The target is a YdhG-like domain-containing protein from Lactobacillales.

Target sequence: MEMIKITDYLAQVAPEHQALMEELYHYLQSLMPVGVTETISYQMPAFYLGKPVVYFAAAKKHWGLYPTPGPIAHFAEELAKYPTSKGAIRFSYTEPLPKELLAKIVSYRLTEIKAAN

Starting minibinder: EEIEYIIRIKKVEYPDYDEYIFEVYANGKLIKVYRMRVPKSQDREHFYDELMAFIYNLMDELKDEGDVKVYYEFIQ

Computed backbone of the complex, before any changes:
Amino acid sequence: MEMIKITDYLAQVAPEHQALMEELYHYLQSLMPVGVTETISYQMPAFYLGKPVVYFAAAKKHWGLYPTPGPIAHFAEELAKYPTSKGAIRFSYTEPLPKELLAKIVSYRLTEIKAAN
Amino acid sequence: EEIEYIIRIKKVEYPDYDEYIFEVYANGKLIKVYRMRVPKSQDREHFYDELMAFIYNLMDELKDEGDVKVYYEFIQ
């Protein structure tokens, strides 16, 4: 079974989106505490701390963040300007990364994971 | 007038793992299949989160095709 790293995934992203998706990856990575692992789960980049922290993926016309339902429900008002579902947030390739929002989502999810332990 | 996508998810049980089969239909015609294997030893609560993340991502990708309707359903 071949192991695929997130950097391998990024190399396969459409060239016009690679820079943003690399920036996203490095930023999300910078938010993670010691002990978080990285993998490709069900064909999506993922960060784990015993439980899923967050997934992300590059689609044809958008990129997506999949932080599980809790953070989405918690930040519903701040997410109002983004297309969302119960477990997914859609972002435009033409906008800068919303770094403050991403940090809030990841921090909240990490708190959920620690509380469940 | 509009494309309707249905993602049908089937679970097939084996002794050591389960296999989830995602069949994507466009206006009733099968256009793509995805498969996922899940070891029986894997934490099922965390797997549910992963399964739903995949489904949501797939639905979002289909919605990129324009003004479409996208549904999913679990089948036996």

Every structure here, and every gain, loss or tie, is computed rather than measured.

## Trial 1

What does N57K do in the binder's helix? It far outperforms the starting design in silico and becomes the reference, on which further swaps are made. The start has no reliable placement on the target, whereas Lys57 rests against target Met44, Ala57 and Tyr66. Lysine's long carbon chain probably reaches this largely nonpolar patch better than short, polar asparagine.

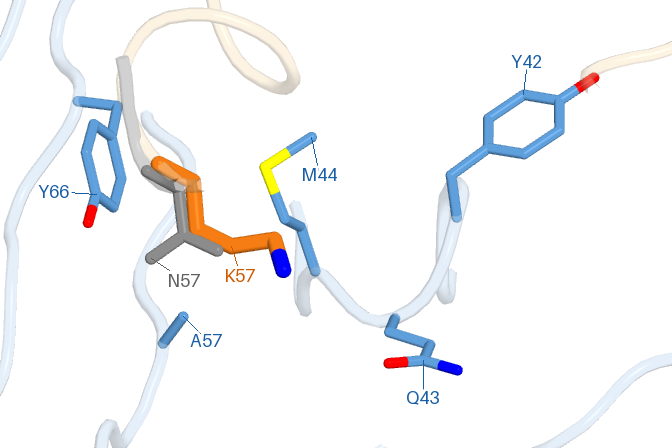
N57K, with the old side chain gray, the new one orange and target residues, including Met44, Ala57 and Tyr66, blue. Dashes in these pictures mark polar contacts in a single prediction; some don't hold up in repeat predictions, and the text doesn't count them.

## Trial 2

How do the helix swaps A53V, Y56Q and K57A fare together? They are predicted to impair binding severely. In the reference, Ala53 meets target Met44 and Tyr55, and Tyr56 lies against target Tyr66, Lys86 and Gly87. The variant has no dependable pose; shortening Lys57 is a plausible cause, but the other swaps may contribute.

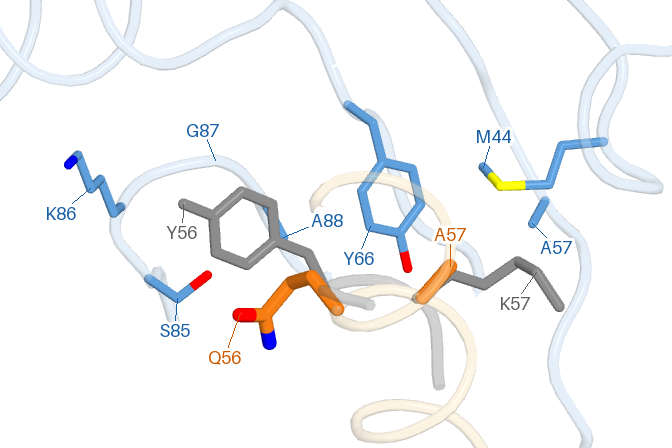
Y56Q and K57A near target Met44, Tyr66 and Lys86.

## Trial 3

What follows from M36R, H46P and D64Y? The design falls far below the reference in silico and cannot be placed reliably. Three contact sites change at once: strand residue Met36 against target Tyr42, loop residue His46 hydrogen-bonded to target Gly50's backbone, and helix residue Asp64, which hydrogen-bonds to target Lys61 and His62 and pairs with Arg90.

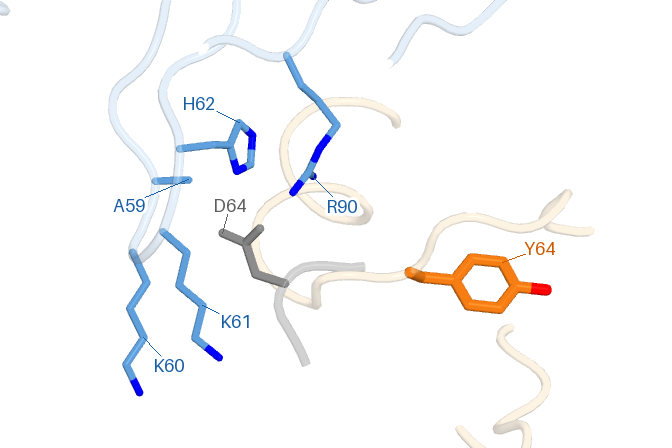
D64Y laid onto the reference pose, near target Lys61, His62 and Arg90.

## Trial 4

What happens with P39M, E50Y and K57Y? This combination underperforms in silico. Strand position 39 makes no steady contact either way. In the helix, Tyr50 keeps Glu50's target partners, Ser41, Tyr42 and Tyr55, and Tyr57 keeps the lysine's. Some packing is gained elsewhere, but binder Asp60 loses a backbone hydrogen bond with target Arg90, which may contribute to the drop.

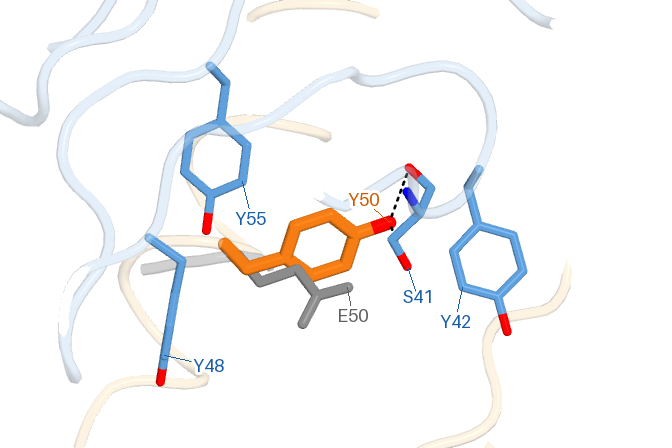
E50Y among target Ser41, Tyr42, Tyr48 and Tyr55.

## Trial 5

Where do R35K, E50P and D64H lead? Predicted binding is greatly impaired, and no credible pose remains. Arg35 only grazes target Tyr42, so the likelier causes are a proline that disrupts the helix and the removal of Asp64's negative charge beside target Arg90.

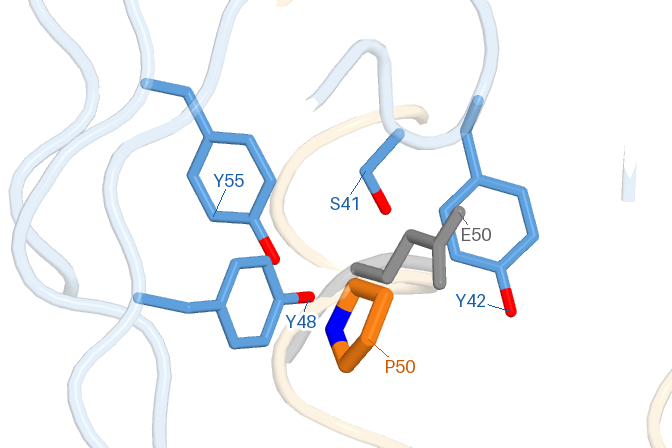
E50P beside target Ser41, Tyr42 and Tyr55.

## Trial 6

What does D64F do alone? It underperforms by a wide margin in silico, leaving the binder's placement uncertain. Phenylalanine cannot reproduce aspartate's hydrogen bond to target His62 or its salt bridge with Arg90, which suggests that a bulky nonpolar ring is ill suited to this basic patch.

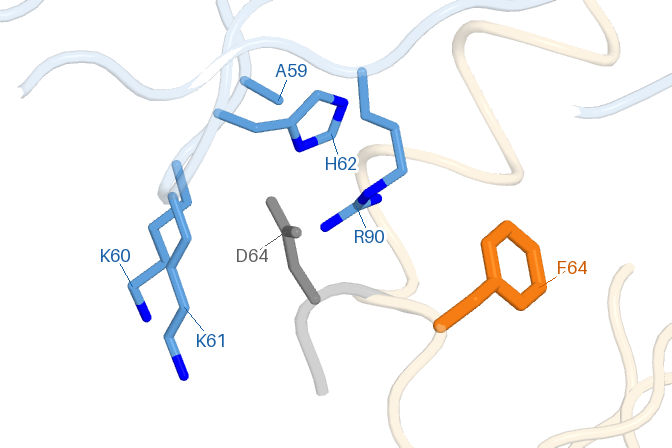
D64F laid onto the reference pose, near target His62 and Arg90.

## Trial 7

How does R35F, on the binder's third strand, compare? Predicted binding is about the same, and the reference keeps Arg35. Both side chains merely brush target Tyr42, which probably explains why such different chemistry matters so little.

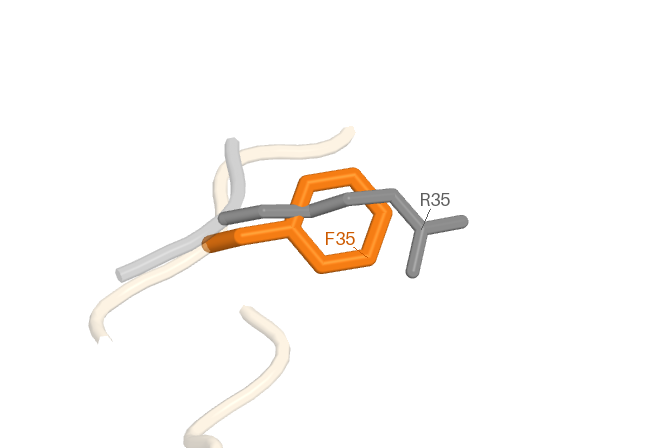
R35F, with no target residue close enough to be drawn.

## Trial 8

What comes of D49Q, A53N and F54M in the helix? Together they are predicted to impair binding sharply, with no trustworthy pose. Asp49 originally touches target Pro52, Ala53 meets target Met44 and Tyr55, and Phe54 meets target Tyr42. A larger, polar residue may fit poorly at 53, though that swap is not isolated.

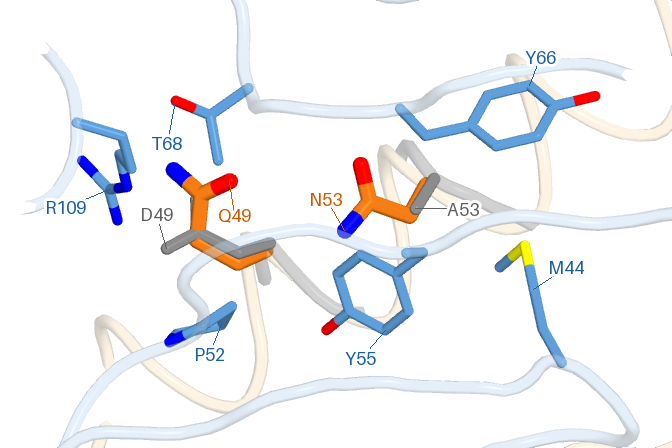
A53N and D49Q near target Met44, Pro52 and Tyr55.

## Trial 9

What about E50I, Y56F and K57W? The variant underperforms heavily in silico and has no reliable placement. Isoleucine cannot make Glu50's side-chain hydrogen bond to target Ser41, phenylalanine lacks Tyr56's hydroxyl, and tryptophan may crowd target Met44 and Tyr66. Their effects cannot be separated here.

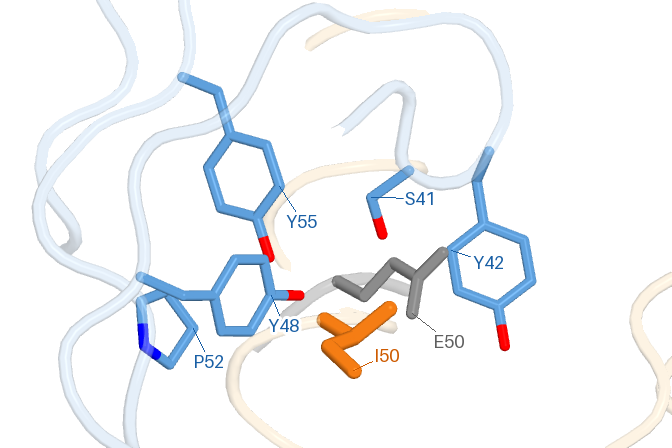
E50I near target Ser41, Tyr42 and Tyr55.

## Trial 10

How does K57F fare by itself? It is predicted to impair binding. The ring meets the same target residues as lysine, Met44, Ala57 and Tyr66, and binder Glu61 gains contact with target Ala59. As in the design with Tyr57, however, Asp60 loses its backbone hydrogen bond with target Arg90. A rigid ring may seat the helix differently from a flexible chain.

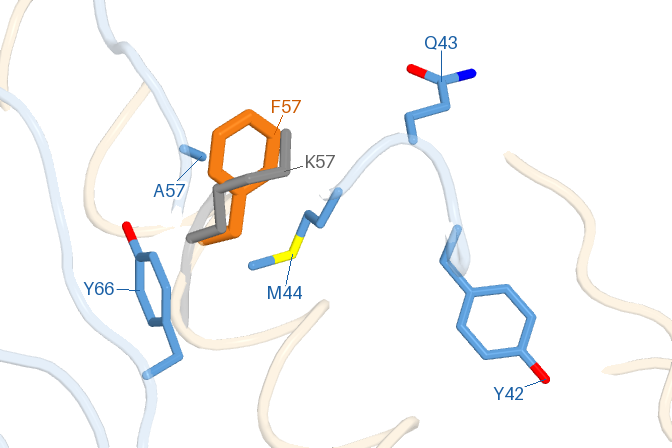
K57F beside target Met44, Ala57 and Tyr66.

## Trial 11

What is the effect of E50Q? It roughly ties with the reference in silico and is not kept. Glutamine loses the hydrogen bond to target Ser41 but still lies against Ser41 and Tyr42 and retains the backbone hydrogen bond with target Tyr55. Neither the charge nor the Ser41 bond appears essential.

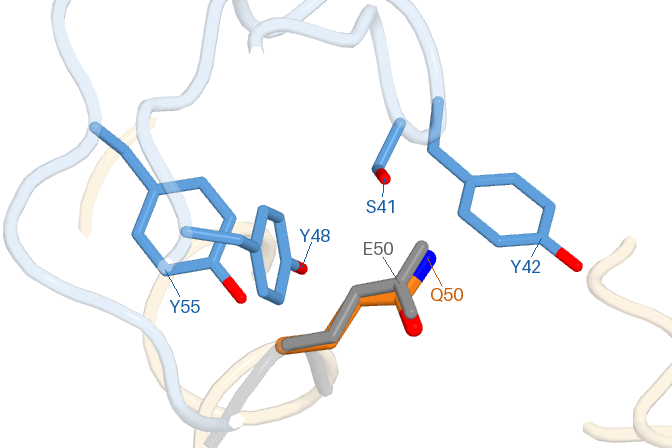
E50Q with target Ser41, Tyr42 and Tyr55.

## Trial 12

What does the helix swap D60G bring? It is predicted to improve binding and joins the reference. Asp60 leans on target Arg90 and shares a backbone hydrogen bond with it, while Gly60 only skims target His62 and Arg90. Binder Lys63 now meets Arg90 despite their like charges, and Asp64 loses its salt bridge. These contacts do not explain the gain.

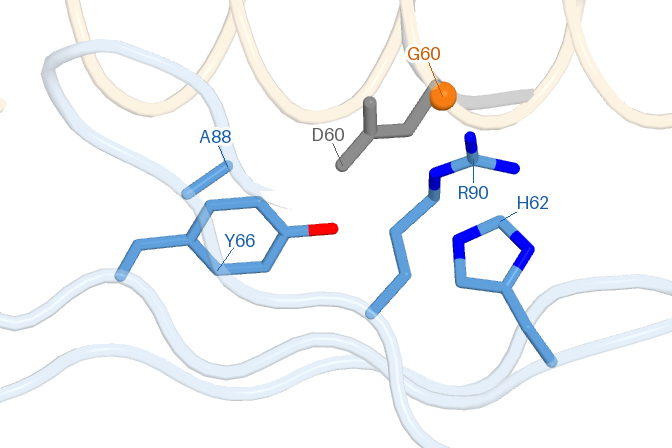
D60G near target His62 and Arg90.

## Trial 13

How do Y56L, G60Q and D64T perform? They leave the design far behind the reference in silico, without a dependable pose. The swaps remove the ring lying along target Tyr66 and the Lys86 to Ala88 loop, add bulk near target Arg90, and remove the carboxylate beside target His62. Any of these could matter.

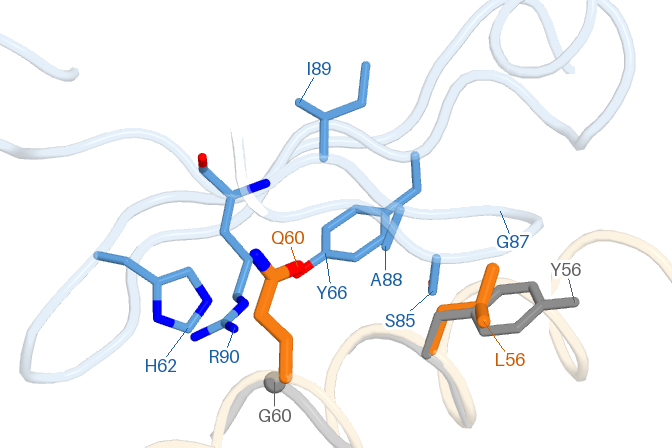
Y56L and G60Q laid onto the reference pose, near target His62, Tyr66 and Arg90.

## Trial 14

What results from F47I, E50D and L51T, early in the helix? The trio outperforms the reference in silico, and all three are carried forward. Asp50 gives up target Ser41 and gains hydrogen bonds to target Tyr48 and Tyr55. Phe47 and Leu51 make no steady contact, but Ile47 grazes target Tyr42 and Thr51 hydrogen-bonds to it.

Binder Phe22, Met36 and Phe54 also gain contact with target Tyr42, Gln43 and Met44, respectively, although Tyr56 leaves target Tyr66. Short polar side chains seem to suit this tyrosine cluster, but no single swap can take the credit.

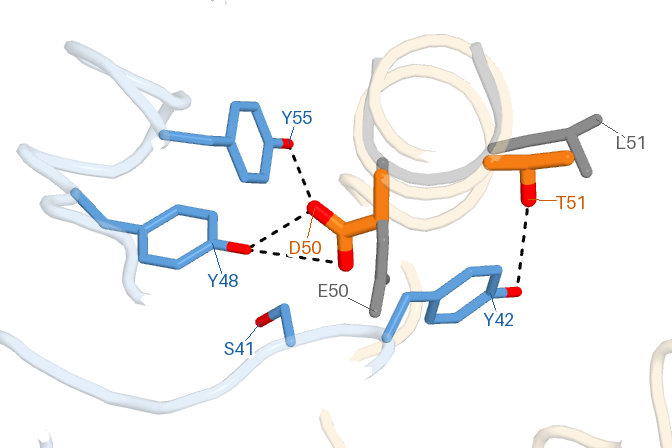
E50D and L51T among target Tyr42, Tyr48 and Tyr55.

## Trial 15

Where does Y56E leave the design? Predicted binding is essentially unchanged, so Tyr56 stays. Tyrosine rests on target Lys86 and Gly87, whereas glutamate touches target Tyr66, Gly87 and Ala88 and hydrogen-bonds to Ser85 and the Gly87 backbone. The new polar contacts may offset the missing ring.

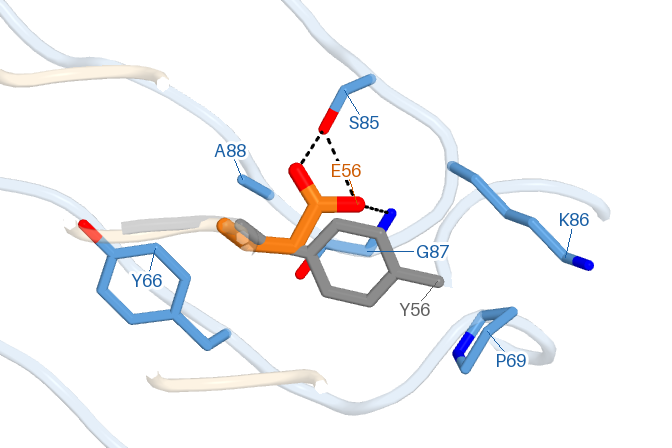
Y56E beside target Tyr66, Ser85, Gly87 and Ala88.

## Trial 16

What do Y34I, I47L and F54P do together? They are predicted to impair binding greatly. Strand position 34 and helix position 47 lose their faint contacts with target Gln43 and Tyr42, respectively. Pro54 still touches target Tyr42 and Met44, but binder Phe22, Met36 and His46 each lose a packing partner. Proline may distort the helix, though it is not tested alone.

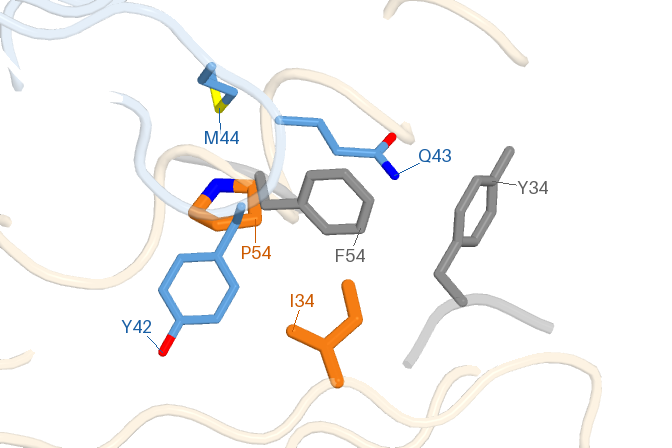
F54P and Y34I near target Tyr42, Gln43 and Met44.

## Trial 17

How does D64E compare? It is about level in silico, and the reference keeps Asp64. Glutamate retains the hydrogen bond to target His62 and adds bonds to the backbone of target Lys61 and His62. It lacks the salt bridge to target Arg90, which Asp64 makes again in this reference, so gains and losses may cancel.

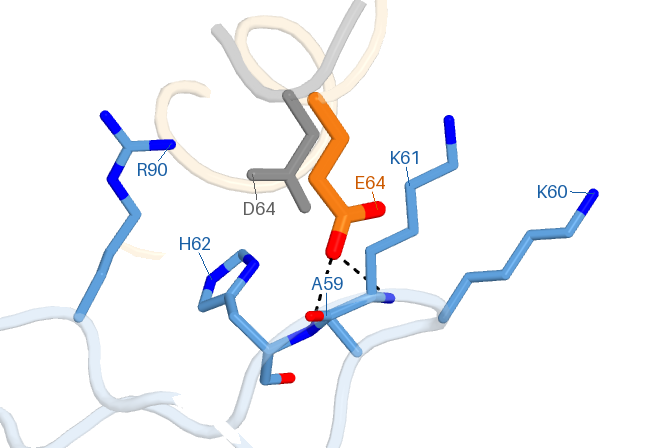
D64E beside target Lys60, Lys61, His62 and Arg90.

## What the target wants

The best design comes from trial 14. It carries F47I, E50D, L51T, N57K and D60G, has a confidently modelled interface and far outperforms the start in silico.

Final sequence: EEIEYIIRIKKVEYPDYDEYIFEVYANGKLIKVYRMRVPKSQDREHIYDDTMAFIYKLMGELKDEGDVKVYYEFIQ

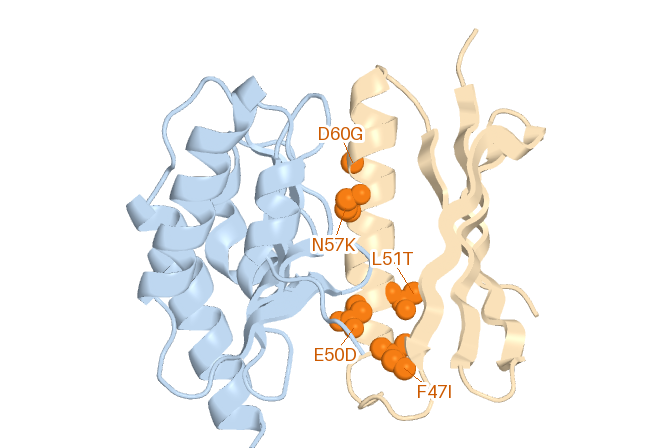
The final complex, with the target pale blue, the binder pale orange and side chains that differ from the start as orange spheres.

The predictions favor an interface carried by the binder's helix, with support from Phe22, Met36 and His46. The clearest preferences are lysine at 57, lying across target Met44, Ala57 and Tyr66, and an acidic residue at 64, beside target Lys61 and His62. Glycine is favored over aspartate at 60, for reasons the contacts leave open.

Near target Tyr42, Tyr48 and Tyr55, the predictions favor short hydrogen-bonding residues at 50 and 51, tested as a group with Ile47. Small Ala53 and aromatic Phe54 cover target Met44, though neither is varied alone. Position 56 accepts tyrosine or glutamate, and peripheral position 35 accepts arginine or phenylalanine.

The predictions argue against aromatic rings at 57 and 64, most directly phenylalanine. They also discourage proline at 46, 50 and 54, although that evidence comes only from combined swaps.